User: What is the target, and where does the binder sit?

Reply: It is an excisionase-family DNA binding domain protein from Micrococcales. A 68-residue minibinder lies against its helices and pairs with its strands.

User: Here is the target: MATTVAARQDVLTDPRDAELARHVLASLADPRAVLSVTLNDETVPVPGSIHALLREVLRAVASASTITITTTPPEVTTSTAAAILGISRPTLMKLIRNGDIPAHKVGTHTRLRTDDVLVAKRARRERERAAYRELLALEGDEE

And the starting binder, our initial template: SRRLEEDIITVEDSDGNELPFPFPSSDFEIFVRLPDGYSIRLVNEDGRLRIYLEDPDGNTLLVIDLGQ

Modelled complex:
């Protein structure tokens, strides 16, 4: 099904909107901001993810930067998960076998929750950043 | 019931940081009231996600189209 493929879209920003975006962003950061969510005419508490979404979009408009929006189904195939992680499918299968990334079966097919894939992606990126910081520290000791 | 269809909307900034936001695929509106009277509406309608920035009188100042 085509619905197992992430849809990607770049958001074009206009620098003329930067001042408004900066104003709204500052106001959104004010602890007096009252955030309410009406979903299907029902008011619910605002999850922190919505605040972060609004903040990141407004930041991009304020700096005239491009952001990319990707819509991914809540569960993905191993091929899609490997693509999201930027690794080969065999490497992903090794991680699954080692218990490094949760996965489950639907019939004979291995599936992963998108949330779990994104957690793994963040963890890999943080390890890469930590390794780079350690490299820079070692180079600084070469005096 | 588990009939709810949710997609994961991921926003990627220029540094490659990804922020996932699980949203229903159905139509919705999220309203944010700011202390200076400005407001933000995040609207998903017919699969199209938009953010509206509004002044205290309810006039739309900016529409940020996030697409489908």
């Amino acid at each position: 099904m085509a619905t197992t493929v992430a849809a990607r879209q770049d958001v074009l920003t206009d620098p003329r909107d930067a001042e408004l975006a900066r104003h709204v962003l500052a106001s959104l950061a004010d602890p007096r901001a009252v955030l309410s969510v009406t979903l299907n005419d029902e008011t619910v508490p605002v999850p922190g993810s919505i605040h972060a979404l609004l903040r990141e979009v407004l930041r991009a408009v304020a700096s005239a930067s491009t952001i990319t929006i990707t819509t991914t189904p809540p569960e993905v195939t191993t091929s899609t998960a490997a693509a999201i992680l930027g690794i080969s499918r065999p490497t992903l299968m090794k991680l699954i076998r080692n218990g490094d990334i949760p996965a489950h079966k639907v019939g004979t097919h291995t599936r992963l929750r998108t949330d779990d894939v994104l957690v793994a992606k963040r963890a890999r990126r943080e390890r890469e950043r930590a390794a780079y910081r350690e490299l820079l520290a070692l180079e600084g000791d070469e005096e | 019931s588990r009939r709810l269809e949710e997609d994961i909307i991921t926003v990627e900034d220029s540094d490659g940081n990804e922020l996932p936001f699980p949203f229903p695929s159905s139509d919705f509106e999220i309203f944010v009231r700011l202390p200076d009277g400005y407001s933000i509406r995040l609207v998903n309608e017919d699969g199209r996600l938009r953010i509206y920035l509004e002044d205290p009188d309810g006039n739309t100042l900016l529409v940020i189209d996030l697409g489908q």

How are swaps in the binder judged?

Reply: Each design is compared with the template, the best so far. All structures and binding changes are computed, not measured.

User: Tell me plainly whether F21H helps or harms predicted binding.

Reply: It harms predicted binding. F21, on the binder's second strand, rests against target S49, A52 and L53. With the more polar histidine, no reliable pose emerges, so the cause is uncertain. F21 stays.

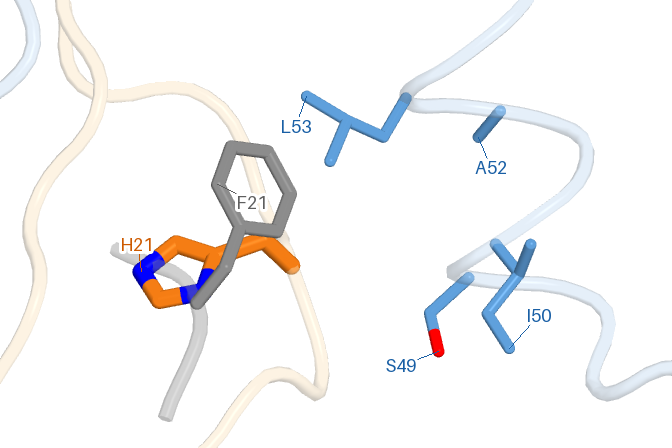
F21H near target S49, A52 and L53, with the old side chain gray, the new orange and target residues blue. Here and below, any dashes link polar atoms that lie close in one sampled model; the text counts only contacts that most of the models share.

User: Is T10I with L19T expected to keep, gain or lose binding?

Reply: Likely to gain, and both enter the template. On the first strand, I10 keeps threonine's backbone hydrogen bond to target T70 and adds nonpolar contact with target L118. T19 gives up leucine's contact with target E56. Burying more hydrophobic surface may help, but neither swap is tested alone.

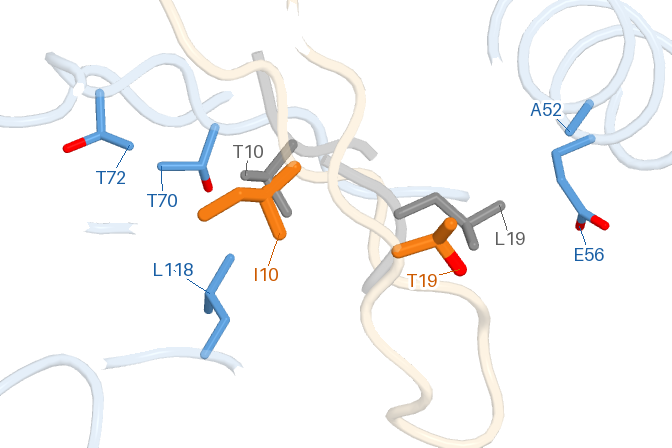
T10I and L19T with target E56, T70 and L118.

User: On this template, would F21H be expected to raise or lower binding?

Reply: Raise it, most likely, so H21 is adopted. It retains phenylalanine's contacts with target A52 and L53 and hydrogen-bonds to target E56, while the backbone of binder P22 bonds to target S49. Perhaps removing L19 has freed E56, letting the same swap fare differently.

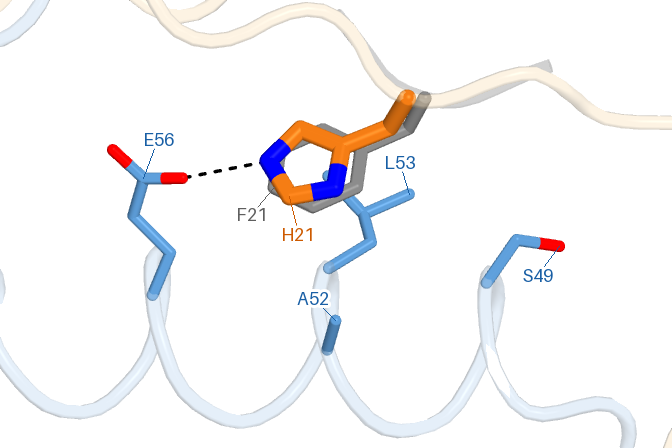
F21H with target S49, A52, L53 and E56.

User: Does F23L improve predicted binding?

Reply: Yes, and it carries forward. Both side chains touch target I50 from the second strand, and binder I9 now reaches target T71. The smaller, flexible leucine may fit better, though the contacts explain little.

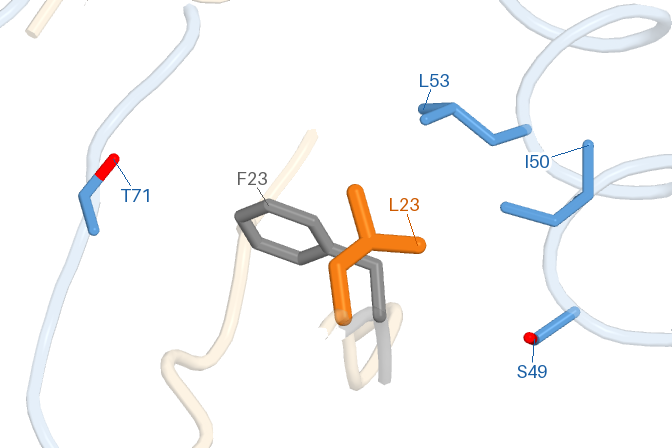
F23L with target I50, L53 and T71.

User: Report the expected outcome of E29Y with F31A.

Reply: Likely comparable, so the template stands. These third-strand positions go from grazing the target to backbone hydrogen bonding, Y29 with target N40 and A31 with target T38. Such bonds need no particular side chain, and bring no evident gain here.

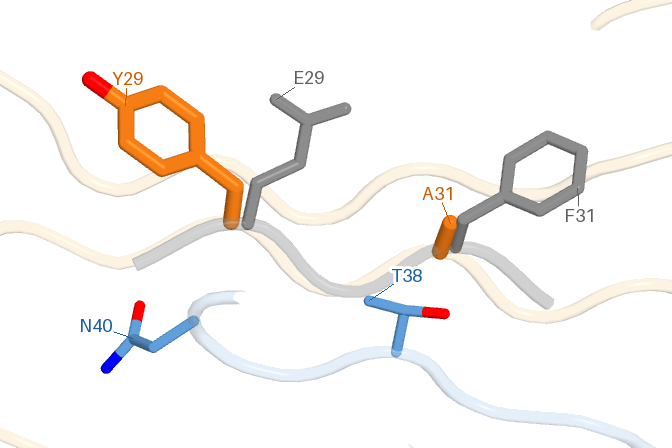
E29Y and F31A with target T38 and N40.

User: Is L62Y predicted to be an improvement?

Reply: No, a large step backward, and L62 stays. Either residue touches target D17 from the sixth strand, so the contacts leave the drop unexplained. Tyrosine may be too bulky there.

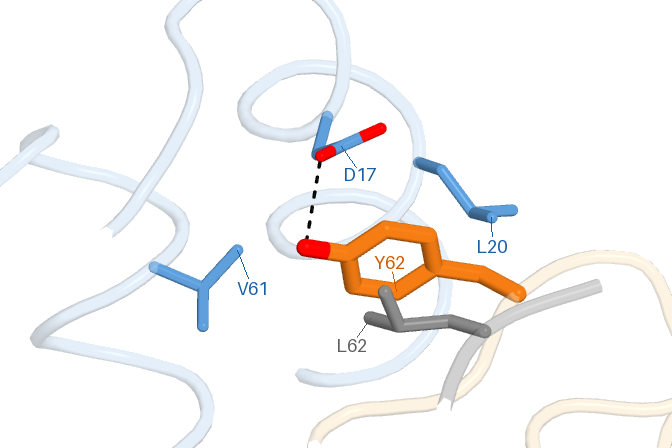
L62Y with target D17, L20 and V61.

User: Do Y38F and L42F together help or harm?

Reply: Neither, really, by prediction, and neither is kept. On the fourth strand, F38 meets target H23 as tyrosine does. F42 trades leucine's contact with target I50 for L53 and L54, while binder I40 loses that L54 contact. Hydrophobic packing seems merely redistributed.

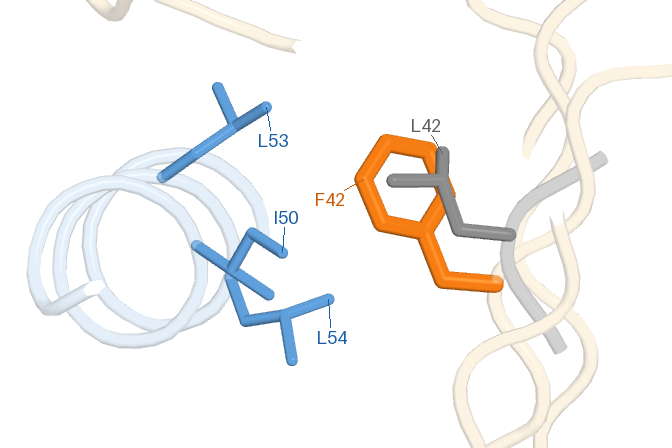
L42F with target I50, L53 and L54.

User: Is L34F with L53I expected to keep, gain or lose binding?

Reply: Likely to keep it, leaving the template unchanged. On the third strand, F34 retains target V24, S27 and L28 and takes over target A33 from binder P35. On the fifth, I53 holds target L20 and V24 but loses L58. Both remain hydrophobic, which may explain the tolerance.

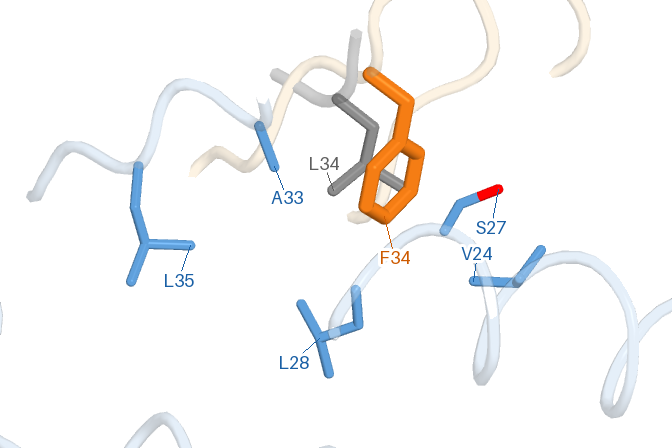
L34F with target V24, S27, L28 and A33.

User: Is F31D predicted to raise or lower binding?

Reply: Raise it, most likely, and D31 joins the template. F31 only brushes target S36, whereas D31 pairs its backbone with target T38. A31 makes that bond too, in a design with no gain, so the bond alone is an incomplete explanation. A polar side chain may suit this apparently exposed spot.

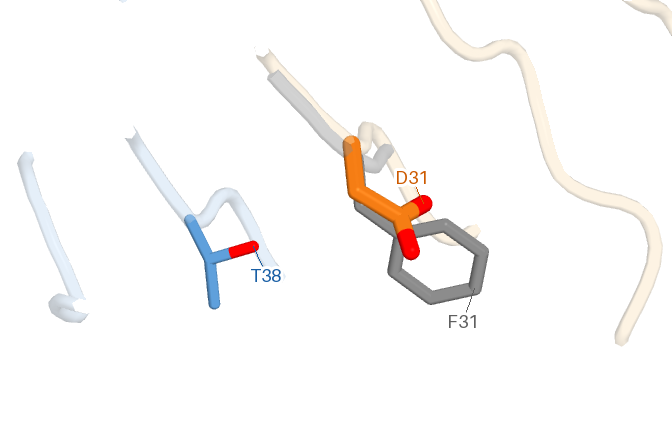
F31D with target T38.

User: Does D13E improve modelled binding?

Reply: No, predicted binding is far worse, so D13 stays. On the first strand, aspartate just skims target T66 and I67. The longer glutamate forms a salt bridge with target R59 but presses against the negatively charged target E56. Binder E29 also loses its bonds to target N40. Repulsion plausibly outweighs the bridge.

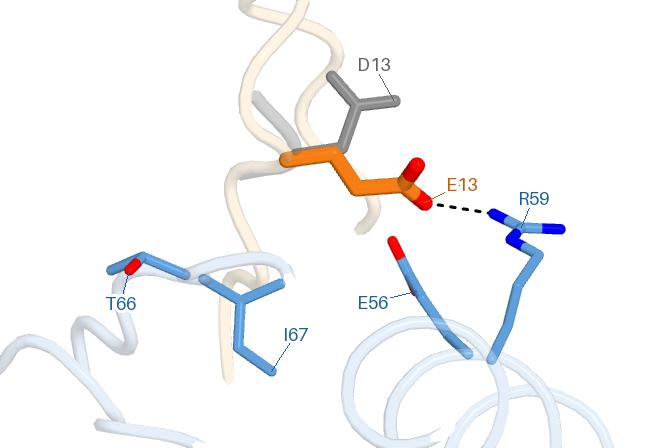
D13E with target E56, R59, T66 and I67.

User: What is the expected outcome of I30V?

Reply: Likely comparable, and I30 remains. The shorter valine keeps target I50 but exchanges target L39 for V37. The third strand's backbone pairing slides too, with binder E29 meeting target T38 instead of N40. Either alignment appears acceptable.

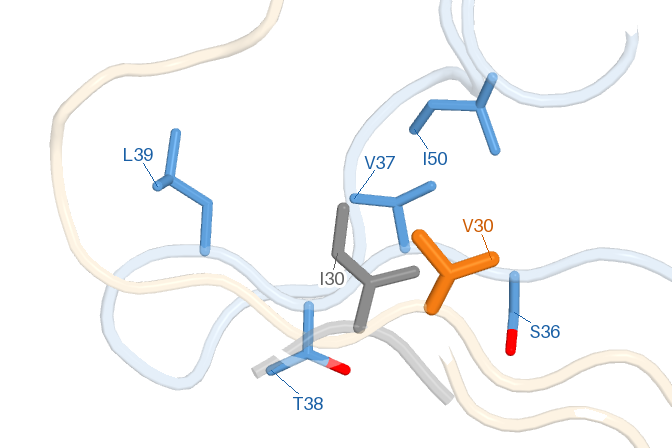
I30V with target V37, T38, L39 and I50.

User: Is V11I with L62V predicted to improve on the template?

Reply: No, it is a major setback, and both are dropped. On the first strand, I11 retains target E56 and I67 but exchanges target I69 for L53. V62 loses leucine's hold on target D17, and binder L66 loses target V57. Crowding at 11, a gap at 62, or both could be responsible.

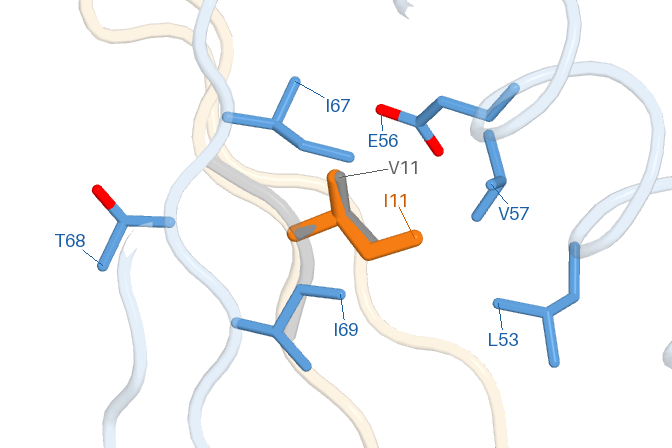
V11I with target L53, E56, I67 and I69.

User: Plainly, does V11H help or harm?

Reply: It harms predicted binding greatly, so V11 stays. Valine nestles against target E56, I67 and I69, while histidine yields no trustworthy pose. A larger polar ring probably fits poorly beside those isoleucines.

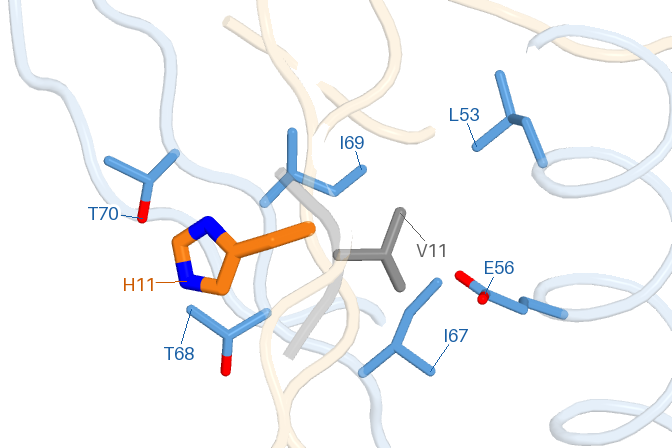
V11H with target E56, I67 and I69.

User: Is D36T expected to keep, gain or lose binding?

Reply: Likely to keep it, and it is not adopted. In a binder loop, D36 hydrogen-bonds to target H23, whereas threonine only grazes target S27. That bond seems dispensable.

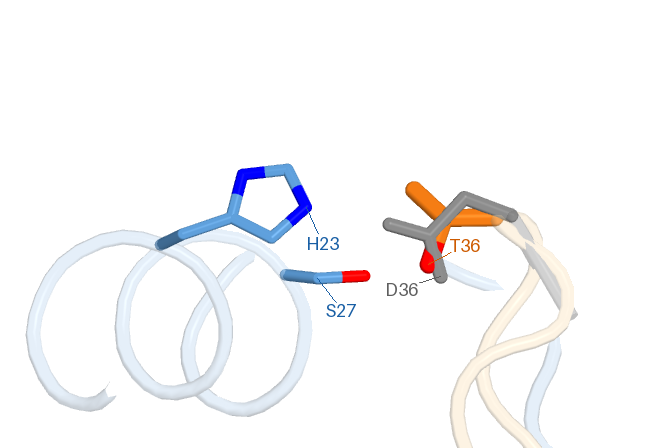
D36T with target H23 and S27.

User: Would F28Y be expected to raise or lower binding?

Reply: Neither; it would likely leave predicted binding unchanged, and F28 remains. Both rings lie against target L39 from the third strand, and the added hydroxyl finds no evident partner.

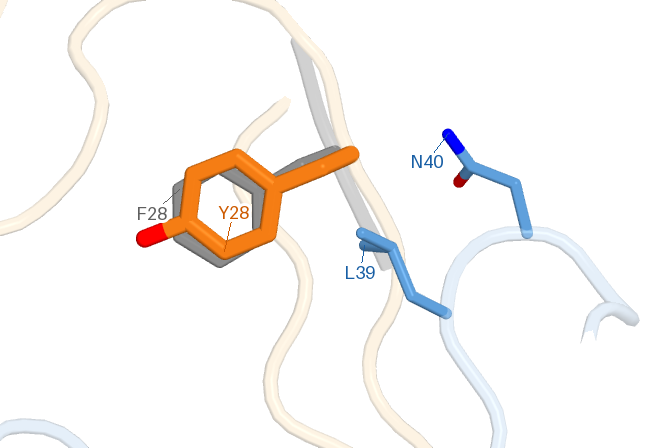
F28Y with target L39 and N40.

User: Does L23N improve computed binding?

Reply: No, the prediction is much worse, and L23 stays. In this template, leucine contacts target I50 and L53, while asparagine gives no dependable pose. Its amide is similar in size but polar, suggesting that this patch needs a hydrophobic partner.

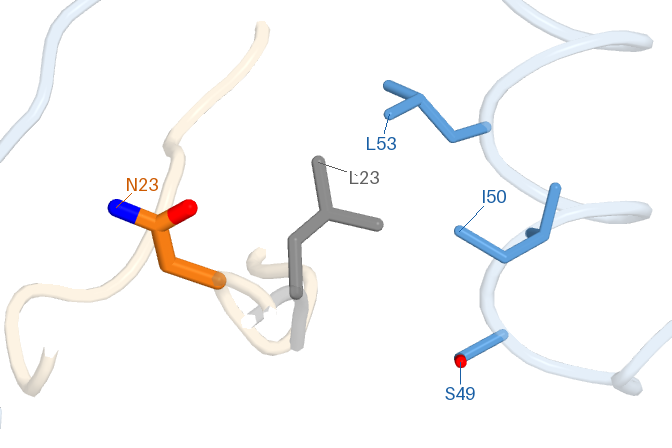
L23N with target S49, I50 and L53.

User: Report the expected outcome of L34I with L66M.

Reply: Likely impaired, so neither is kept. I34 holds target V24 but loses S27 and L28. On the sixth strand, M66 preserves leucine's contacts with target V57 and I69. Binder D13 also ends up near the like-charged target E56. The lost packing at 34 is a suspect, but the swaps are not separated.

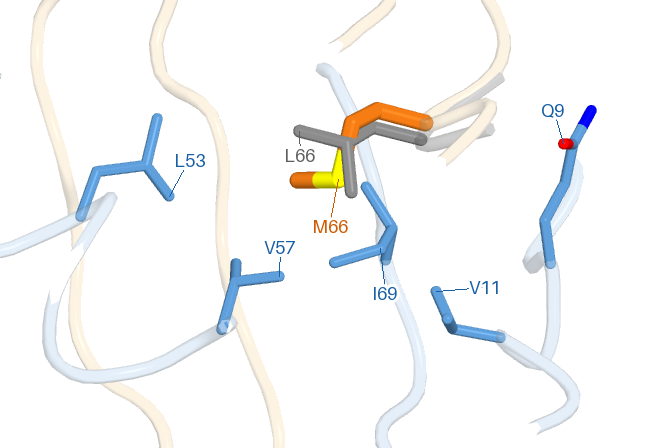
L66M with target V57 and I69.

User: Which design comes out best?

Reply: The one carrying T10I, L19T, F21H, F23L and F31D, predicted to bind far better than the start: SRRLEEDIIIVEDSDGNETPHPLPSSDFEIDVRLPDGYSIRLVNEDGRLRIYLEDPDGNTLLVIDLGQ

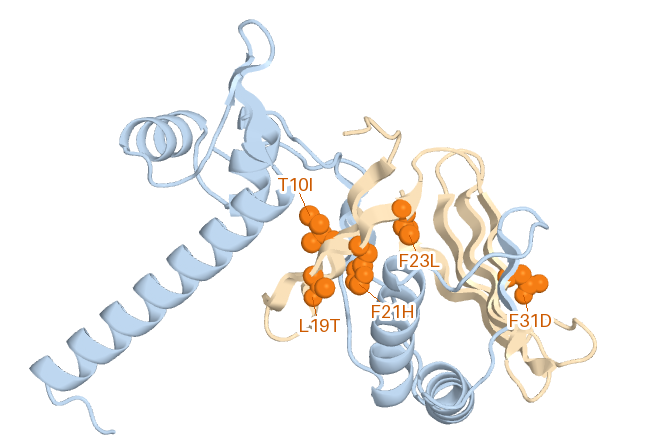
The final complex, target pale blue and binder pale orange, with side chains that differ from the start as orange spheres.

User: What does this target want from a binder?

Reply: The predictions favor hydrophobic packing between paired strands. Binder I8, I10 and E12 pair with target T72, T70 and T68, while binder E29, D31 and R33 pair with target N40, T38 and S36.

For side chains, they favor compact valine at 11 against target I67 and I69, leucine at 23 against target I50 and L53, and leucine at 62 beside target D17. Hydrophobic residues at binder 34, 40, 51 and 53 cover the target's helices. Aspartate suits 31, and histidine at 21 can bond to target E56, though it is favored only once I10 and T19 are present.

Binder positions 28, 30 and 36 tolerate the modest changes tried. The predictions argue against histidine at 11, asparagine at 23, tyrosine at 62, and a longer acid at 13 reaching toward target E56.